Side-chain substitutions in a minibinder against a Synechococcus sensory transduction regulator

The starting design was a 93-residue minibinder modelled against a sensory transduction regulator from an unclassified Synechococcus, or possibly one domain of that protein.

Target: MEFTLEQLSPDNVTSLFDGAFYKAETNRVCNQDDQTDVAVTTTVWSDGRPVQVYASPTDQVFVFRYSANYGEAAEAQVLRACNLIDEFPVHARAEKDEGGAWVITFIYKHIVPEGVGLGAREIVGVFRVFEKLLTAHMQNFHALVMQAE

Starting design: GRKFLEEAIEYLEKFLKGLKEDELEVFAPIPAGSGLPPKYRFRHILTRDEVRAIVSSYKERVEEAKKNGDYALGSFYYSVARNLVEGVRPPRR

Here is the predicted structure of the unmutated complex.
């Protein structure tokens, strides 16, 4: 079965990865203070890491994202680490929360032309490659930040 | 270094001993560059057994990395477990 990006709803993505024997769930994005929901998305669990998996038809991408609370670190070291691990095809971005702690996001965007269908084996296969790259990128990121200490 | 990982292991052990709820709300961080304020989270529902399995597995990996003197690897393993632990909503009362 093939899916266009428009057909890759959160539930369809969840079913696709469940069929590949991943722990997958359709989950909420919510305001923690008042539990107001702003969106629904899919999470695929990779070795205890909740990876967000979603389609953006507007941007013509299928996306894998994992975010980690990194805590406090010198901004120069965090930004340098993000730049140095920016190799094919997983990127790292950093954002500071209100308390001054860093959140680091590792991102892969798979480009899908308009009207093109994606098969389950292709999507899962790319995700398996992403899992390996994510592990390597996270280890490199931590090593780079710790070198400054 | 070594002291940081020793403290990390103790922190994870304390969490595991205090883990009692059958199901837990776990709030994961929102991606950097999302445009959403930091107070938004991905909300997950996990069983106690699922949380225990993940945290225990990574604690063991932190222990092994510490033993081998691989402090960057240990810090990486700890960050995965810490993300889960720090996302768990405390019982309301």
């Amino acid at each position: 079965m093939e899916f266009t990006l428009e057909q890759l709803s959160p539930d369809n993505v969840t079913s696709l990865f469940d069929g590949a024997f991943y722990k997958a769930e359709t989950n909420r994005v919510c305001n923690q203070d008042d539990q107001t929901d702003v969106a629904v998305t899919t999470t695929v669990w990779s070795d205890g890491r909740p990876v967000q998996v979603y389609a953006s038809p507007t941007d013509q991408v299928f996306v894998f994202r994992y975010s980690a609370n990194y805590g406090e670190a010198a901004e120069a070291q965090v930004l340098r680490a993000c730049n140095l691990i920016d190799e094919f095809p997983v990127h790292a971005r950093a954002e500071k929360d209100e308390g001054g702690a860093w959140v680091i996001t590792f991102i892969y965007k798979h480009i899908v032309p308009e009207g093109v269908g994606l098969g389950a084996r292709e999507i899962v296969g790319v995700f398996r490659v992403f899992e390996k790259l994510l592990t390597a990128h996270m280890q490199n990121f931590h090593a780079l930040v710790m070198q400054a200490e | 270094g070594r002291k940081f990982l020793e403290e990390a292991i103790e922190y994870l052990e304390k969490f595991l001993k205090g883990l009692k709820e059958d199901e837990l709300e776990v709030f994961a961080p929102i991606p950097a560059g999302s445009g959403l304020p930091p107070k938004y989270r991905f909300r997950h529902i996990l069983t106690r057994d699922e949380v225990r399995a993940i945290v225990s597995s990574y604690k063991e990996r932190v222990e092994e990395a510490k033993k081998n003197g691989d402090y960057a690897l240990g810090s990486f393993y700890y960050s995965v477990a810490r993300n889960l632990v720090e996302g768990v909503r405390p019982p309301r009362r």

The binder's second strand paired with a target strand, Arg41 and Arg43 forming backbone hydrogen bonds to the target's Cys30 and Arg28. The preceding binder loop lay across the target's Arg65, Ser67, Glu95 and Thr105. The binder's second helix met the target's Lys23 and Asp47, and its third rested against the target helix bearing Met138 and His142.

All structures and binding effects described here were computed, not measured. Each variant was built on the working design, the best so far, and compared with it.

The first variant put tyrosine in place of Ala32 and histidine in place of Gly33, and it underperformed badly in silico. These small loop residues had sat beside the target's Glu95. Two rings may have been too bulky there, but the complex was too uncertain to show new contacts.

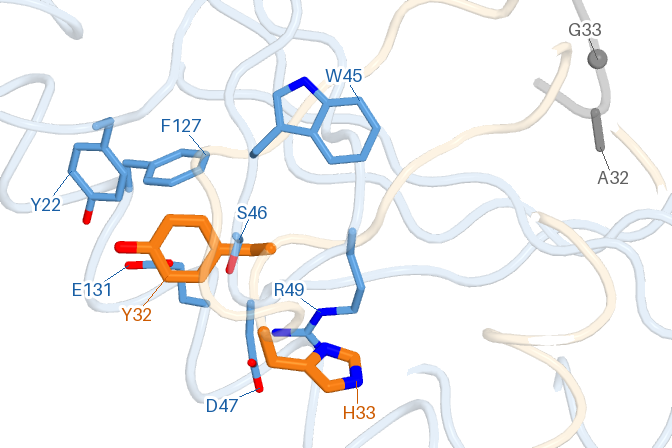
Tyr32 and His33 overlaid on the earlier pose, with target Trp45, Asp47 and Arg49; in close-ups, old side chains are gray, new ones orange and target residues blue. Dashes in these pictures mark polar contacts in a single prediction; a bond that most other predictions lack is treated as absent in the text.

With arginine in place of Leu36 and tyrosine in place of Phe76, the design came out far behind in the prediction. Leu36 had only grazed the target, whereas Phe76 had nestled against its Thr135, Met138, Gln139 and His142. Burying an added hydroxyl can be costly, though no reliable pose emerged to test that explanation.

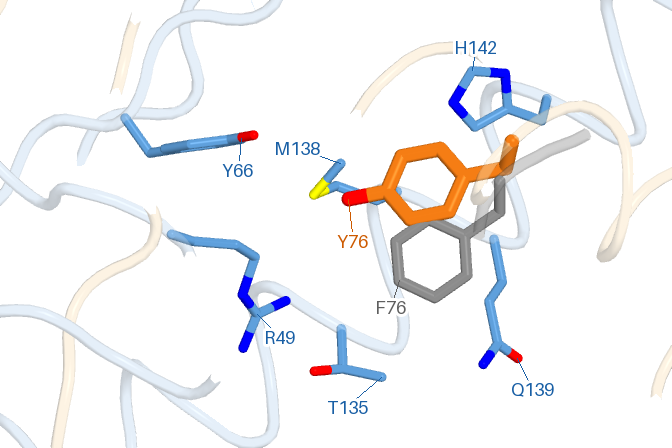
Tyr76 overlaid on the earlier pose, with target Thr135, Met138, Gln139 and His142.

Isoleucine in place of Pro29, asparagine in place of Leu36 and leucine in place of Ile45 made the modelled interaction weaker. Proline had rested on the target's Ser67, but neither Ile29 nor Asn36 found a steady partner, and Leu45 remained peripheral. The binder's Phe27 and Pro31 also lost packing, suggesting that the loop had loosened.

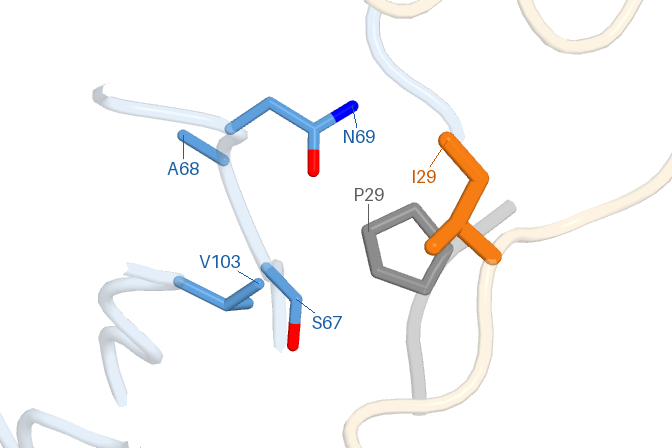
Ile29 with target Ser67, Ala68, Asn69 and Val103.

A variant with leucine in place of Tyr40 and glutamine in place of Asn83 fell far behind in the prediction. Tyr40 had covered the target's Cys30, Asn31 and Val38, while Asn83 had hydrogen-bonded to the backbone of its Ser67 and Asn69. The variant could not be placed reliably; a lost ring or an overlong amide might have been responsible.

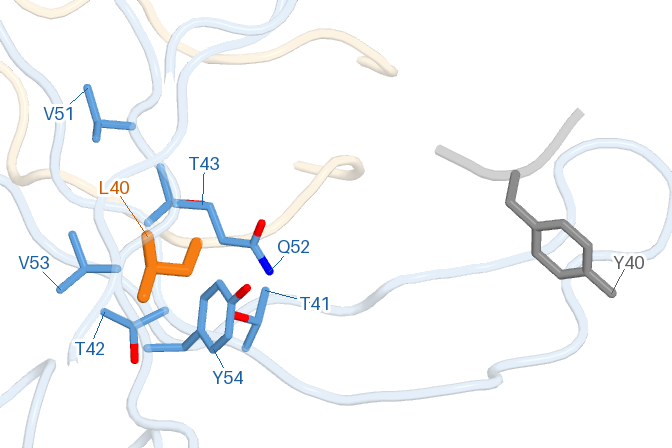
Leu40 overlaid on the earlier pose, with target Thr41, Thr43 and Gln52.

Glycine in place of Ala28, methionine in place of Ala32 and aspartate in place of Ser79 greatly weakened the modelled interaction, leaving no trustworthy pose. Ala32 had touched the target's Glu95, and Ser79 had hydrogen-bonded to its His142. Added bulk, a charge beside the target helix and a more flexible strand were all possible causes.

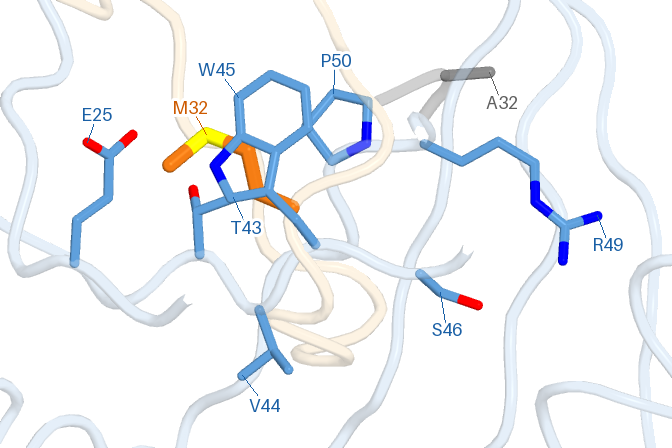
Met32 overlaid on the earlier pose, with target Glu25, Trp45 and Pro50.

The next variant carried histidine in place of Pro38, leucine in place of Phe76 and lysine in place of Asn83. It underperformed severely in silico, with no dependable pose. Pro38 had hardly met the target, but leucine offered less surface than the ring against the target helix, and lysine lacked the amide that suited the target's backbone.

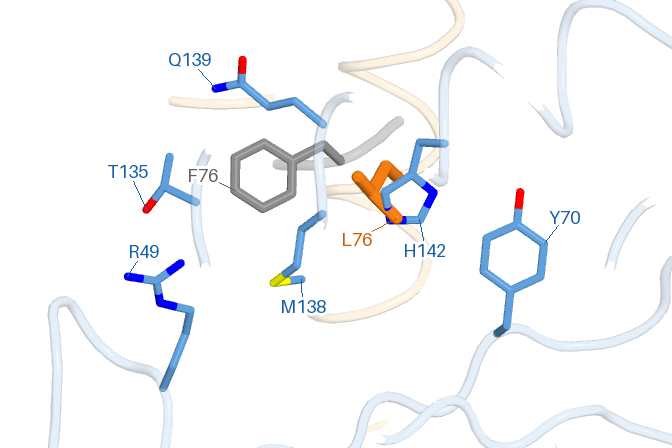
Leu76 overlaid on the earlier pose, with target Thr135, Met138, Gln139 and His142.

Tryptophan in place of Phe27, methionine in place of Arg43 and serine in place of Leu73 also came out far behind in the prediction. Phe27 and Arg43 had both lain against the target's Cys30, and Leu73 against its Gln139. Methionine removed a positive charge near the target's Arg28, but any benefit was hidden in an unresolved complex.

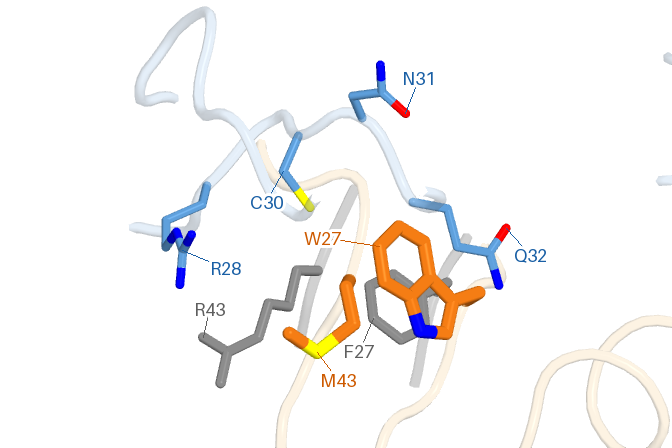
Trp27 and Met43 overlaid on the earlier pose, with target Arg28, Cys30 and Gln32.

The modelled interaction became much weaker with asparagine in place of Arg41 and valine in place of Phe76. Arginine's long side chain had lain along the target's Gln32, and valine could hardly span the helical patch that phenylalanine had covered. Lost packing was a plausible cause, although the pose was too doubtful to confirm it.

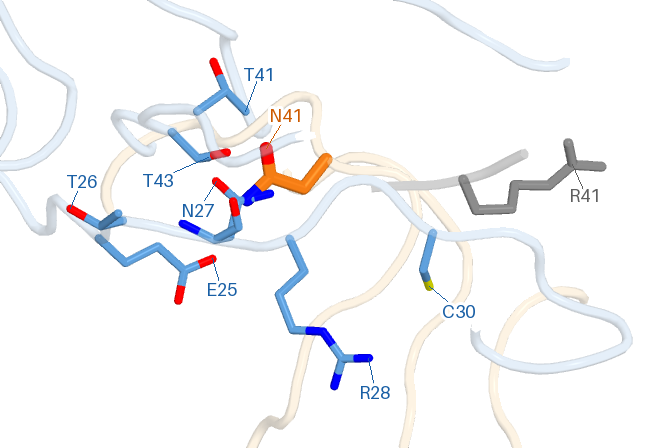
Asn41 overlaid on the earlier pose, with target Asn27, Arg28 and Cys30.

Tyrosine in place of Glu50, together with tryptophan in place of Leu84, underperformed by a wide margin in silico. Tyr50 leaned on the target's Lys23 but gave up glutamate's salt bridge to it. Trp84 gained packing on the target's Trp45 and Gly48 and a hydrogen bond to the Gly48 backbone, while the binder's Leu73 lost touch with target Gln139. The additions apparently did not repay the losses.

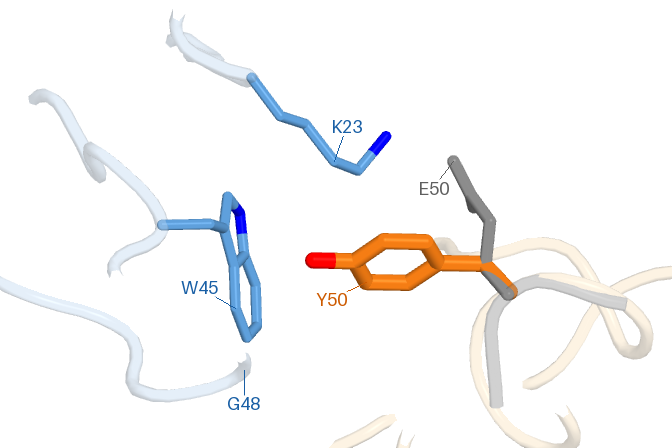
Tyr50 with target Lys23, Trp45 and Gly48.

Arginine in place of Phe42, methionine in place of Leu73 and isoleucine in place of Leu84 left the design far behind in the prediction, without a credible pose. Phe42 had packed against the target's Val29, Thr41 and Gln52. Placing a charge on this uncharged patch seemed the most disruptive step, though it was not tested alone.

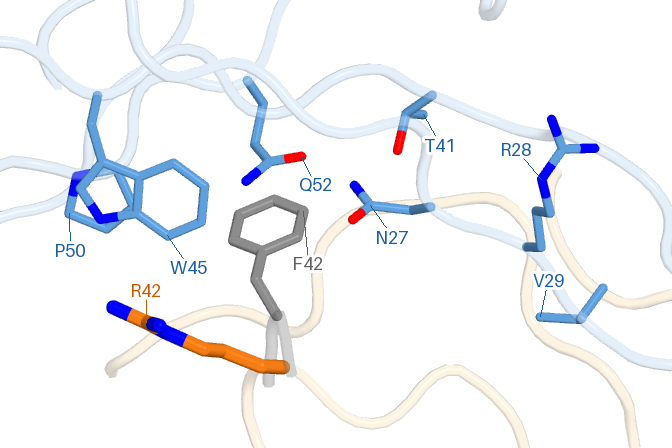
Arg42 with target Val29, Thr41 and Gln52.

Another variant had leucine in place of Ala72, asparagine in place of Ser79 and glutamine in place of Asn83, and its modelled interaction was much weaker. The original residues had met the target's Ala143, His142 and the backbone around Ser67, respectively. Each substitution enlarged a side chain on the binder's third helix, suggesting crowding, but the new contacts could not be established.

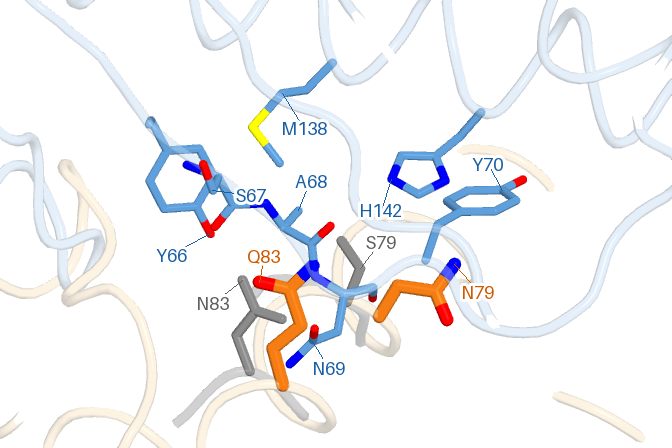
Gln83 and Asn79 overlaid on the earlier pose, with target Ser67, Asn69 and His142.

With aspartate in place of Tyr40, isoleucine in place of Phe42 and methionine in place of Ser79, the design underperformed heavily in silico and had no well-defined pose. Aspartate put a short, charged group where a ring had covered the target's Cys30 and Val38. Isoleucine kept position 42 hydrophobic, and its own effect could not be separated.

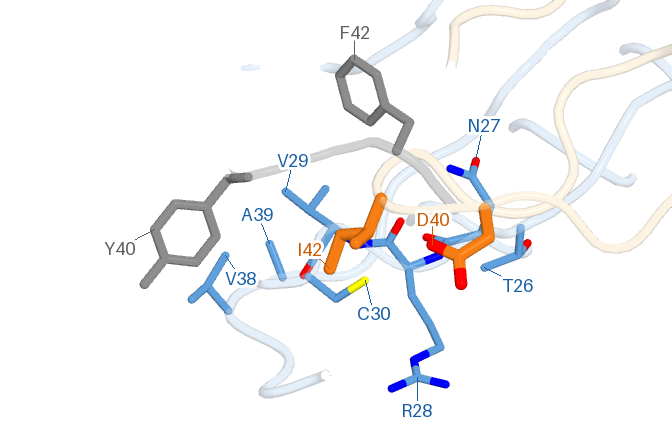
Ile42 and Asp40 overlaid on the earlier pose, with target Val29, Cys30 and Val38.

Leucine in place of Pro29 and serine in place of Ala32 came out ahead in the prediction. Where proline had met only the target's Ser67, leucine also reached Ala68, Asn69 and Val103. Branching farther from the backbone may have let it fit where isoleucine had not. Serine kept alanine's contact with the target's Glu95 and added a hydrogen bond, as suits a small hydroxyl beside a carboxylate. Elsewhere, the binder's Arg92 gained contact with target Gln35, and Phe27 left target Gln32. Credit belonged to the pair, and this variant became the working design.

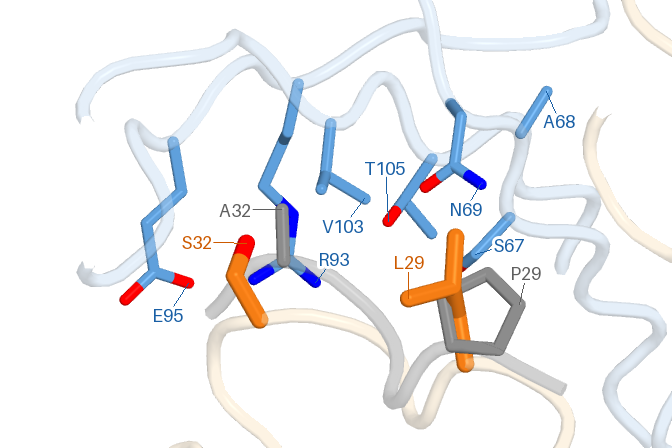
Ser32 and Leu29 with target Ser67, Ala68, Asn69, Glu95 and Val103.

On this background, asparagine in place of Lys39 and isoleucine in place of Ala72 made the modelled interaction far weaker. Lys39 had packed on the target's Asn31 and bonded, backbone to backbone, with Gln32. Ala72 had faced the target's Ala143, where a branched side chain might have wedged the helices apart. No convincing pose was available to check this.

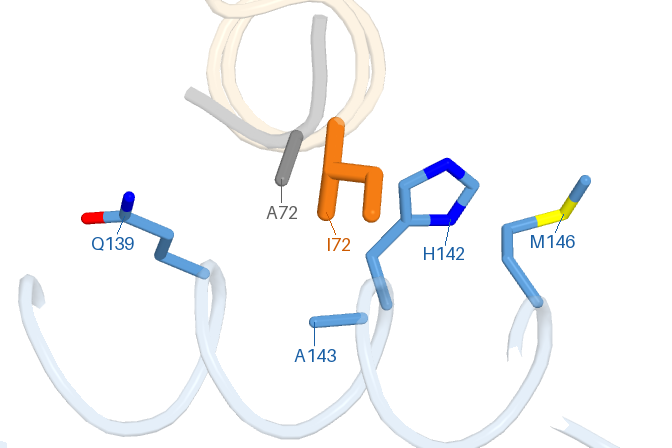
Ile72 overlaid on the earlier pose, with target Gln139, His142, Ala143 and Met146.

A variant with leucine in place of Phe27, tyrosine in place of Leu46 and valine in place of Ile54 underperformed markedly in silico. Tyr46 kept the contact with the target's Trp45 and added Lys23. However, Leu27 lost the ring's packing on target Cys30 and Gln35, Val54 scarcely reached target Gly48, and the binder's Arg41 lost a hydrogen bond to target Gln32. The smaller side chains probably left gaps.

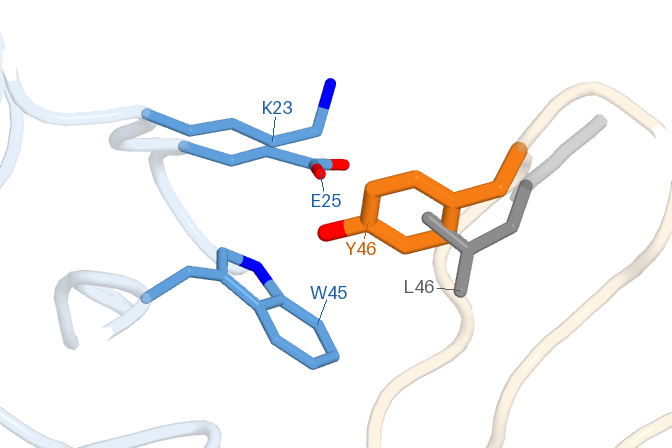
Tyr46 with target Lys23, Glu25 and Trp45.

Glutamine in place of Arg43, alanine in place of Glu50 and arginine in place of Glu86 came out far behind in the prediction, with the binder's position uncertain. Glu86 had been marginal, but Arg43 had packed on the target's Cys30, and alanine could not sustain the salt bridge to its Lys23. Again, removing the like charge near target Arg28 brought no visible rescue.

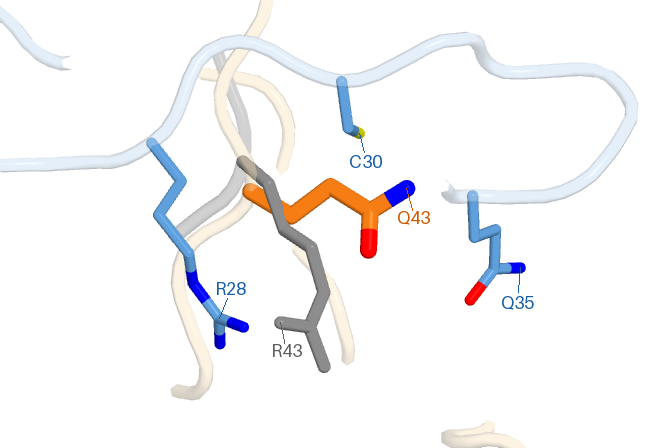
Gln43 overlaid on the earlier pose, with target Arg28, Cys30 and Gln35.

The modelled interaction weakened with histidine in place of Ser32, glutamate in place of Arg41 and glutamate in place of Ser79. His32 bonded to the target's Glu95 through its backbone but lost serine's packing. Glu41 kept neither the strand pairing with target Cys30 nor the contacts with Gln32, and Glu79 only brushed the target, as serine had in the working design. The binder shifted, and new packing by Phe42 and Asn83 apparently failed to offset losses at Phe27, Ile30 and Lys39.

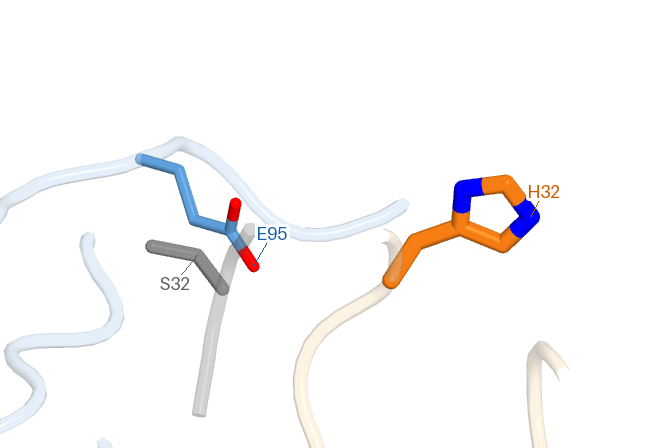
His32 with target Glu95, the old binder overlaid on the new pose.

Asparagine in place of Lys39, isoleucine in place of Phe42 and arginine in place of Lys67 outperformed the working design in silico. Asn39 kept the backbone bond to the target's Gln32 and traded packing for hydrogen bonds to Asn31 and Asp33, a good use of a short amide. Ile42 retained target Thr41 and Gln52 and exchanged Val29 for Asn27. The binder's Tyr40 picked up Val29, and its His44 bonded to Asn27. Position 67 had no steady target contact before or after.

These substitutions were carried forward together. Asn39 and Ile42 had each appeared in a much poorer variant, so their companions or the background had probably caused those setbacks.

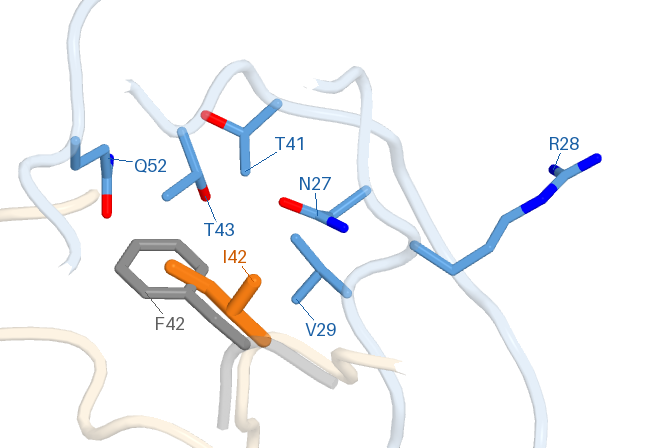
Ile42 with target Asn27, Val29, Thr41 and Gln52.

This variant was the best overall, combining Leu29, Ser32, Asn39, Ile42 and Arg67. It came out far ahead of the starting design in the prediction, with a confidently modelled interface.

Final design: GRKFLEEAIEYLEKFLKGLKEDELEVFALIPSGSGLPPNYRIRHILTRDEVRAIVSSYKERVEEAKRNGDYALGSFYYSVARNLVEGVRPPRR

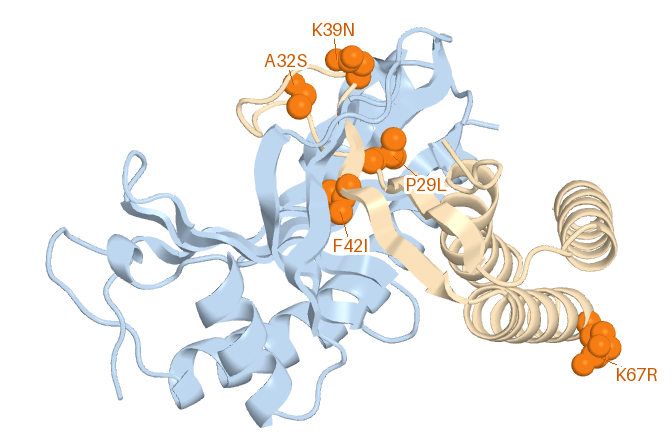
The whole final complex, with the target pale blue, the binder pale orange and side chains that differ from the start as orange spheres.

For this target, the predictions favored a binder strand paired with the target's Arg28 to Gln32, carrying an aromatic ring at position 40, arginines at 41 and 43, and a hydrophobic residue at 42. Short polar side chains suited nearby sites: Asn39 for the target's Asn31 and Asp33, and His44 for its Glu25 and Asn27. Ahead of that strand, they favored Phe27 on target Cys30, Leu29 reaching target Val103, and a small hydroxyl at 32 facing target Glu95.

On the binder's helices, the favored designs kept Glu50 opposite the target's Lys23, Ile54 against its Gly48, and Tyr58 and Arg61 at its Asp47. They also kept Phe76 and Leu73 on the target helix, small residues at 72 and 79, and Asn83 against the target's Ser67 backbone.

The predictions disfavored bulk at binder positions 32, 72 and 79, charge at 40 or 42, loss of the Glu50 salt bridge, and replacement of Arg41, Phe76 or Asn83. Because every variant combined substitutions, these preferences remained inferences rather than isolated effects.